The target was a DUF2203 domain-containing protein from a Chloroflexota bacterium, possibly a single domain of it. Its binding site combined helical surfaces with short strands and neighboring loops, and the binder was a 113-residue nanobody.

Target sequence: MDSFDRYFTEEEANALLEELLPDIELLISTRNRIVEIQPEFDSGLQKALGNGGSHATGELLILMGRIQRLVERIQRTGALVKNLEQGLLDFPAEREGRTVYLCWQYGEPTVAYWHDIDAGFAGRQPL

Starting nanobody: QVQLQESGGGLVQPGGSLRLSCAASGTIIFLRSMGWYRQAPGKERELVASIDIRGPPRYAESVEGRFTISRDNVKNTLYLQMNSLKPEDTAMYYCRDEGSDSWGQGTQVTVSS

Computed backbone of the complex, before any changes:
Amino acid sequence: MDSFDRYFTEEEANALLEELLPDIELLISTRNRIVEIQPEFDSGLQKALGNGGSHATGELLILMGRIQRLVERIQRTGALVKNLEQGLLDFPAEREGRTVYLCWQYGEPTVAYWHDIDAGFAGRQPL
Amino acid sequence: QVQLQESGGGLVQPGGSLRLSCAASGTIIFLRSMGWYRQAPGKERELVASIDIRGPPRYAESVEGRFTISRDNVKNTLYLQMNSLKPEDTAMYYCRDEGSDSWGQGTQVTVSS
């Protein structure tokens, strides 16, 4: 049995999405900055880098902290931030007697898809 | 293109410990939900542990208190610390990106006296 703090209808998820949009935009811009600096850490130059003192490492930690605080704020509403590289949010819902996720990707106009909890974005279907 | 490479499996005695690693490339694991799954012969894959971008890790009942999922965001590596291993933990262990349904090739854990 799955346990979530909140279960959403399509209408509730879309209404919440509108409220969250400013936080989502800041989250996406922060994600973009992390992606921009990530090659410095993934190029083999820094693959063994621990807690370094470099300027890039310091900025990464600040950006990660911002991501965590924004995700915490969003998730207190009951929405779930699943994948920031793809901009994926899920909203727990009931469908035909079982728990599913309503699924939204950044850039889509509304919450218009669903998938089973274990199916992920690739398995989503229109509402 | 996401690539996940597991390592750290092996043969261990009951009560022993192993630490599994999942090195990720083509993705930033900090920005996504990640999980460890296992599959014993003749059984379906089952969730062992998962970790979201923010929030407490989740564990299967059969491993809670014995296994710990963690990640090193700078090294872009996911870990599973496995303590107090039992024969029923014998399985192929897989790293999974929960969002995109990407899987590693797996690492074998065998617990035998």

All structures and binding outcomes here came from computation, not measurement. Numbering runs sequentially along each chain, not by an antibody scheme. Each round mutated the best design so far, the incumbent. Mutated residues always belong to the binder, and the partners they touch to the target.

Round 1 changed Phe30 to Leu in CDR1 and Arg54 to Leu in CDR2. Phe30 had rested on the target's helical Met64, Ile67 and Gln68. Arg54 had touched Gln68, Val71 and Gln75 and formed a salt bridge with Glu72. Compared with the incumbent, the variant showed a loss of predicted affinity. It could not be placed reliably on the target, so contacts offered no explanation.

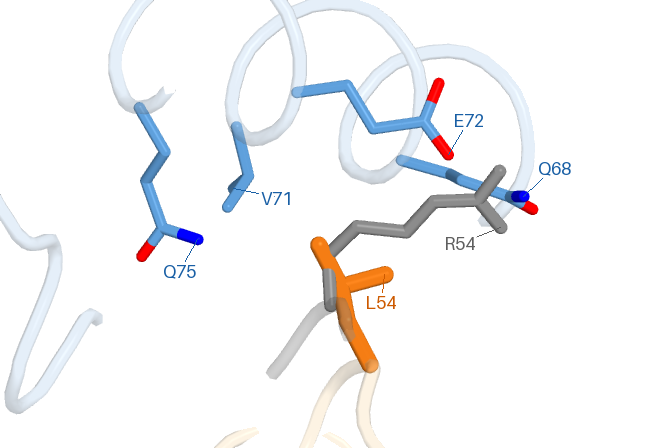
Arg54 to Leu near Gln68, Val71, Glu72 and Gln75, with the old side chain gray, the new one orange and target residues blue. Dashes in these pictures mark polar contacts in a single prediction; only those that persist from model to model count as bonds in the text.

Round 2 changed Arg54 to Ala, at the same salt bridge, and Gly55 to Glu, where there had been no steady contact. By the model's reckoning, this was a stronger binder, and it became the incumbent. Ala54 kept the backbone hydrogen bond to Gln75 and touched Val81, while Glu55 found no partner. The pose shifted, bringing the binder's Ile53 against Ile67 and Gln68. A small residue may have let the loop settle more comfortably, though neither mutation was tested alone.

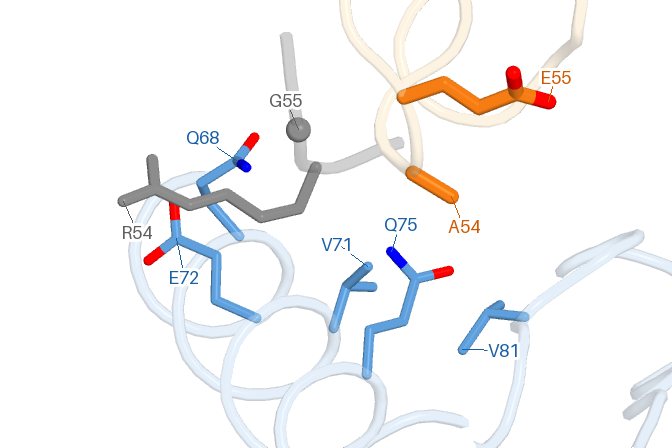
Arg54 to Ala and Gly55 to Glu near Gln68, Val71, Glu72, Gln75 and Val81.

Round 3 changed Phe30 to Leu and Arg32 to Ile in CDR1. The ring had covered Ile34, Met64 and Ile67, and the arginine had paired with Glu85. Against the target, this form was predicted to perform far worse. In a shifted pose, Leu30 missed Ile34, and Ile32 met Glu85 without a charge to offer. Either reduced nonpolar coverage or the lost salt bridge could have been responsible.

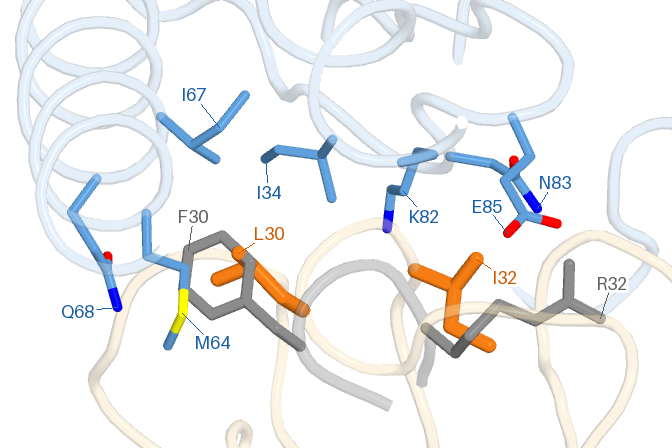
Phe30 to Leu and Arg32 to Ile near Ile34, Met64, Ile67 and Glu85.

Round 4 changed Arg32 to Ile, again removing Glu85's partner, and Ser100 to Gly at a CDR3 position without steady contacts. Predicted binding stayed about where it was, and the incumbent remained. Ile32 lay against Asn83, Gly100 grazed the surface around Phe121, and the binder's Thr27 and Ile28 regained hydrogen bonds to Glu85 as the pose moved. The salt bridge thus seemed dispensable, pointing to Leu30 as the trouble in round 3.

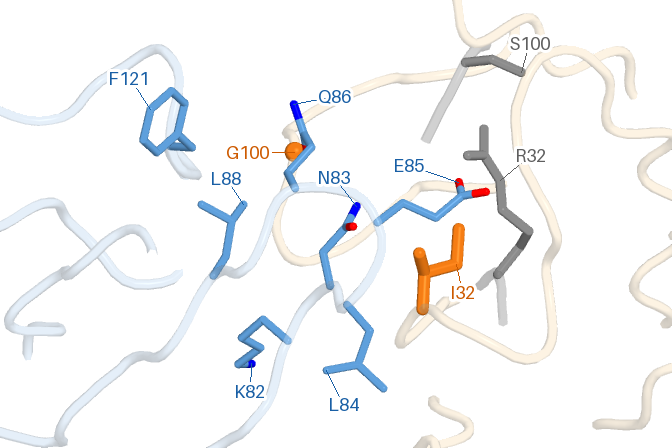
Arg32 to Ile and Ser100 to Gly near Asn83, Glu85, Gln86, Leu88 and Phe121.

Round 5 changed Phe30 to Thr, Leu31 to Met, Ile53 to Val and Ala54 to Gln. The first two had covered the target's Arg31, Ile34, Met64, Ile67 and Leu84, and the others Ile67, Gln68, Gln75 and Val81. The variant showed a large loss of predicted affinity. No dependable pose emerged. Reshaping so much nonpolar surface at once probably spoiled the fit.

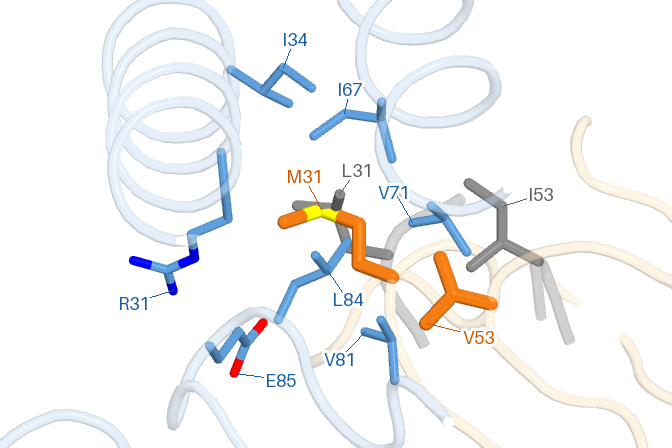
Leu31 to Met and Ile53 to Val near the target's Arg31, Ile34, Ile67, Val71 and Leu84.

Round 6 changed Arg32 to Ile, at the Glu85 salt bridge, along with Pro57 to Thr and Arg58 to Lys, two CDR2 positions lacking steady contacts. The model judged this a stronger binder, and all three mutations were carried forward. The pose shifted, with Ile32 on Asn83 and the binder's Thr27 and Ile28 bonded to Glu85, much as in round 4. Thr57 had no steady partner and Lys58 only brushed Met1, so contacts did not explain the different outcome.

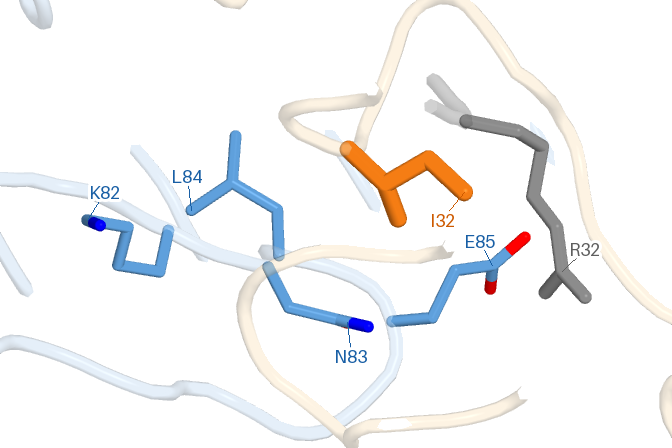
Arg32 to Ile near Lys82, Asn83, Leu84 and Glu85.

Round 7 changed Ile32 to Arg, Ala54 to Arg, Glu55 to Gly and Lys58 to Arg, restoring four starting residues. Ile32 had touched Asn83, and Ala54 Val71 and Glu72, while the other two had skimmed Gln68 and Met1. This form was expected to perform far worse than the incumbent. Arg32 recovered its salt bridge and Arg54 reached Gln75, but the binder's Leu31 left Ile67 and its Gly99 lost a backbone bond to Phe121. The long arginines may have disturbed the fit elsewhere.

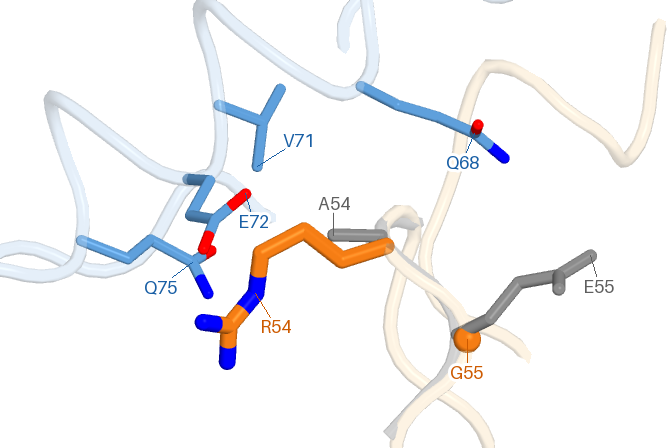
Ala54 to Arg and Glu55 to Gly near Gln68, Val71, Glu72 and Gln75.

Round 8 changed Phe30 to Leu, over Met64, Ile67 and Gln68, and Glu98 to Met in CDR3, where contact with Gly120 had been faint. Modelled binding got much worse. Leu30 reached only Met64, and Met98 made no steady contact. Leucine, though hydrophobic, apparently could not span the helix as the broad aromatic ring did.

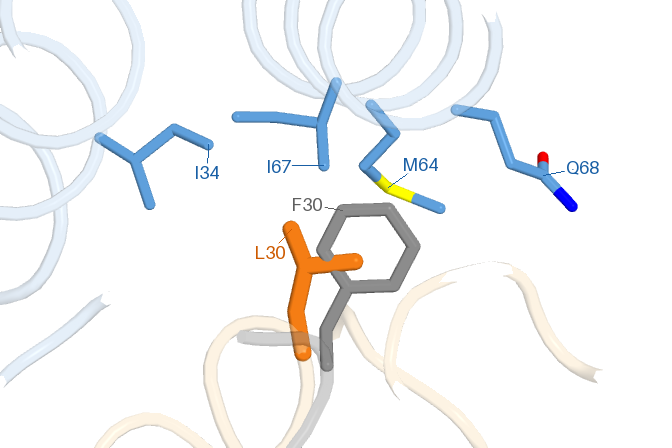
Phe30 to Leu near Ile34, Met64, Ile67 and Gln68.

Round 9 changed Leu31 to Phe, Lys58 to Tyr, Arg96 to Ile and Ser100 to Thr. Leu31 had nestled among the target's Arg31, Ile67, Leu84 and Glu85, Arg96 had bonded to the Asp118 backbone, and the others had made glancing contacts. Predicted affinity was essentially unchanged, so the incumbent stayed. Phe31 kept leucine's partners and added Ile34, suggesting room for a larger hydrophobe. Tyr58 leaned on Met1. Ile96 lost the bond to Asp118, but the binder's Arg45 supplied one, perhaps compensating.

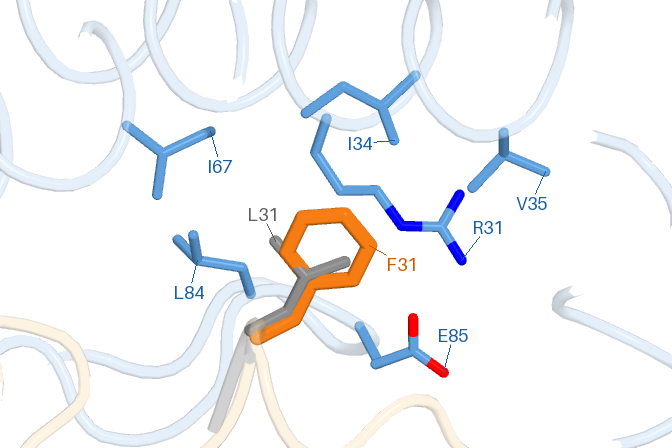
Leu31 to Phe near the target's Arg31, Ile34, Ile67, Leu84 and Glu85.

Round 10 changed Asp52 to Asn, Lys58 to Arg, Gly99 to Tyr and Ser100 to Thr. Asp52 had hydrogen-bonded to Gln75 and Gly99 to the Phe121 backbone, while the others had touched the target only lightly. By the model's estimate, this was a far weaker binder. Tyr99 pressed against Asn83, Leu88 and Phe121, but both hydrogen bonds vanished. The added bulk probably could not repay those losses.

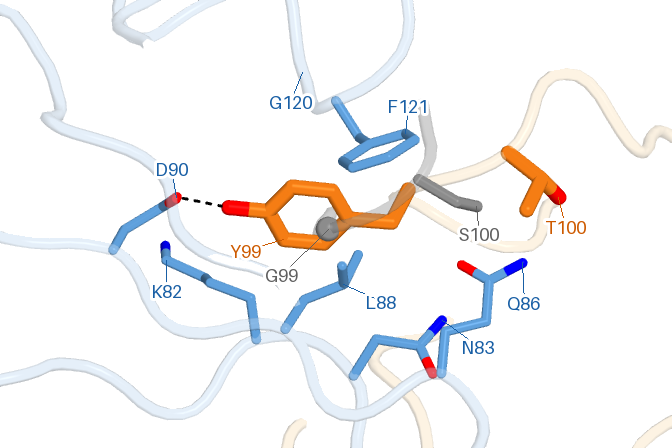
Gly99 to Tyr and Ser100 to Thr near Asn83, Leu88, Gly120 and Phe121.

Round 11 changed Ser33 to Ala, Glu55 to Gly, Glu98 to Met and Ser100 to Gly. Ser33 had paired backbone to backbone with Lys82, and the others had grazed Gln68, Gly120 and the Phe121 region, respectively. This form was predicted to outperform the incumbent and replaced it. Ala33 kept the backbone pairing, and Gly55 and Met98 had no steady partners. The gains lay elsewhere: the binder's Tyr37 bonded to Asp118, and its Asp101 to the Ala122 backbone. A more flexible, less acidic CDR3 may have seated better, though no single mutation could be credited.

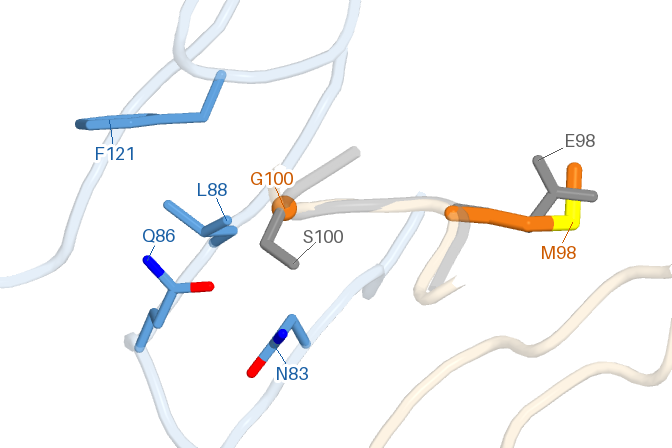
Ser100 to Gly and Glu98 to Met near Asn83, Gln86, Leu88 and Phe121.

Round 12 changed Ala54 to Val and Tyr59 to Leu in CDR2. The alanine had touched Val71, and the tyrosine had brushed Met1. Computed binding got worse. Val54 added Gln68 and Glu72, but the binder's Asp52 lost its bond to Gln75, and Leu59 had no steady contact. The branched valine may have crowded the helix, although Leu59 could also have contributed.

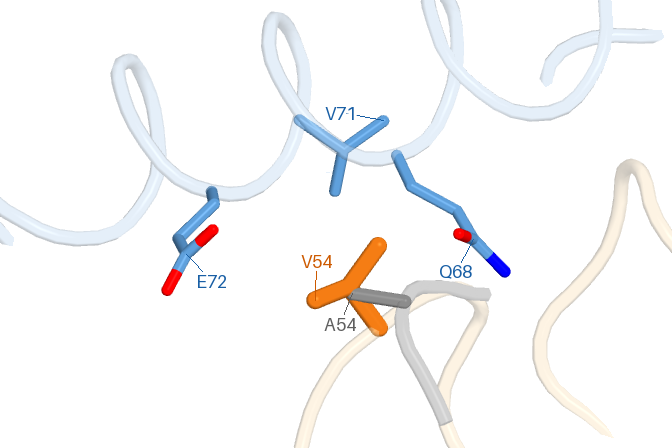
Ala54 to Val near Gln68, Val71 and Glu72.

Round 13 changed Ser50 to Ala, Lys58 to Gly, Tyr59 to Leu and Asp101 to Thr. Of these, only Asp101 had been firmly engaged, lying against Phe121 and bonding to Ala122. Relative to the incumbent, the variant lost predicted affinity. None of the new residues held a contact, and the binder's Tyr37 released Asp118. Losing the carboxylate, a good acceptor for a backbone amide, was a plausible cause.

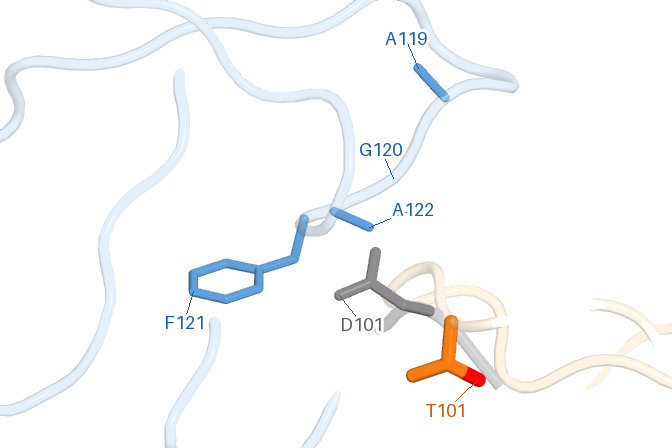
Asp101 to Thr near Ala119, Gly120, Phe121 and Ala122.

Round 14 changed Leu31 to Thr, Ile32 to Ser, Ala54 to Ser and Asp101 to Asn. The first two had spread over the target's Arg31, Ile67 and Asn83 through Glu85, while Ala54 had touched Val71 and Asp101 had held Ala122. The model rated this a much weaker binder. Thr31 retained only Leu84, and Asn101 lost the hydrogen bond. Ser32 bonded to Asn83, but small polar residues probably buried too little surface in CDR1.

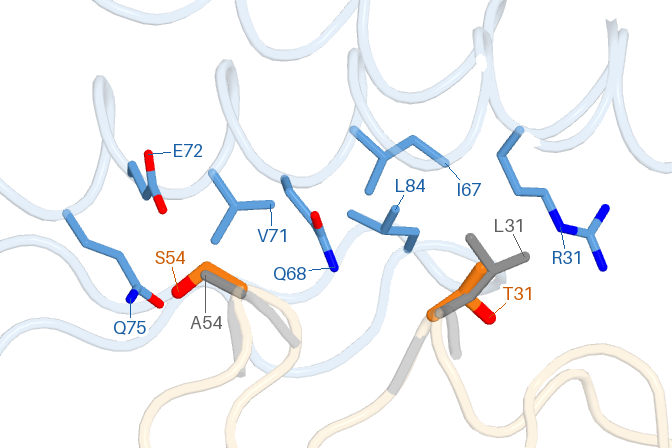
Leu31 to Thr and Ala54 to Ser near the target's Arg31, Ile67, Val71 and Leu84.

Round 15 changed Leu31 to Glu, Ile53 to His and Ala54 to Val. Together, the old residues had covered a largely nonpolar patch including Ile67, Val71, Val81 and Leu84. This form fared far worse in the prediction. Its position on the target was uncertain, but burying a charge and a polar ring there would likely have been costly.

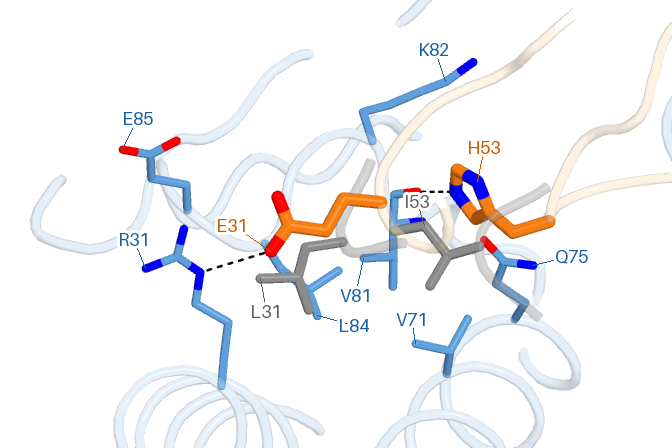
Leu31 to Glu and Ile53 to His near the target's Arg31, Val71, Val81, Leu84 and Glu85.

Round 16 changed Ile53 to Leu, Gly100 to Ala and Asp101 to Glu. Ile53 had sat against Val71, Val81 and Leu84, Gly100 had skimmed the Phe121 region, and Asp101 had bonded to Ala122. Predicted binding fell sharply. Leu53 kept its partners and added Lys82, but Glu101 lost the hydrogen bond, and the binder's Phe30, Leu31 and Ala54 each shed a helix contact. Shape and length seemed to matter even when the chemistry was conserved.

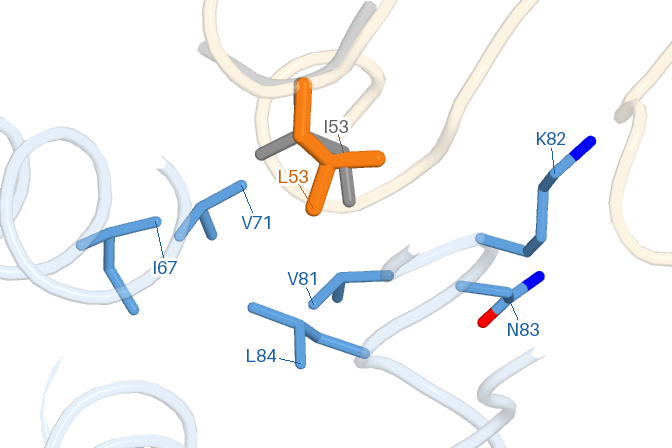
Ile53 to Leu near Ile67, Val71, Val81, Lys82 and Leu84.

Round 17 changed Ile32 to Tyr, over Asn83 and Glu85, and Arg96 to Val, at the bond to Asp118. The variant showed a large drop in expected affinity. The pose shifted, Tyr32 made only faint contact, Val96 had no steady partner, and the binder's Thr27 and Ile28 let go of Glu85. Since round 9 had tolerated losing Arg96, the bulky tyrosine was the likelier cause, although no replacement bond to Asp118 appeared here.

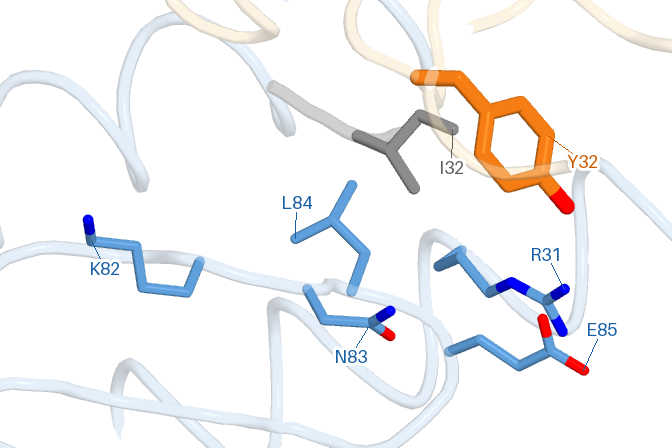
Ile32 to Tyr near the target's Arg31, Asn83, Leu84 and Glu85.

The best design was the one from round 11, predicted to bind far better than the start and modelled with a confident interface. It carried Arg32 to Ile, Ser33 to Ala, Arg54 to Ala, Pro57 to Thr, Arg58 to Lys, Glu98 to Met and Ser100 to Gly.

Final nanobody: QVQLQESGGGLVQPGGSLRLSCAASGTIIFLIAMGWYRQAPGKERELVASIDIAGPTKYAESVEGRFTISRDNVKNTLYLQMNSLKPEDTAMYYCRDMGGDSWGQGTQVTVSS

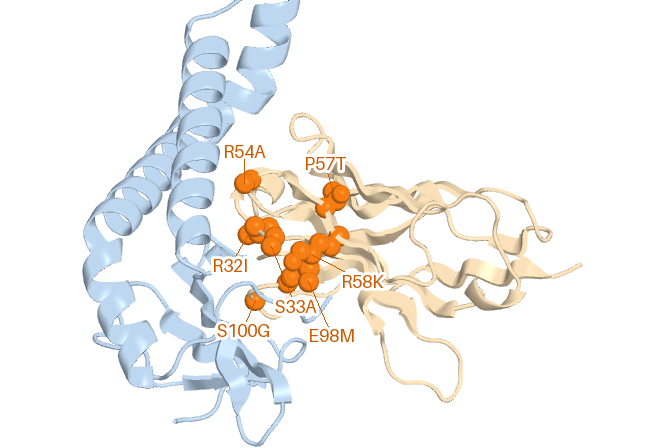
The final complex, with the target pale blue, the binder pale orange and side chains that differ from the start as orange spheres.

For this target, the predictions favored a hydrophobic center: the binder's Phe30 across Met64 and Ile67, leucine or phenylalanine at position 31 beside Leu84, and Ile53 against Val71 and Val81. Next to these, they favored a compact isoleucine at 32 and a small alanine at 54 over the original salt-bridging arginines.

Hydrogen bonds framed that center. The binder's Thr27 and Ile28 held Glu85, the backbones of its residues 31 and 33 paired with Leu84 and Lys82, and its Asp52 held Gln75. In CDR3, the predictions favored Gly99 against Phe121 and Asp101 against Ala122, with a donor available for Asp118. Although mutations were always tested in groups, the patterns argued against shrinking Phe30, placing polar residues at 31, reshaping Ile53, adding bulk at 32, 54 or 99, and replacing Asp52 or Asp101 even with close relatives.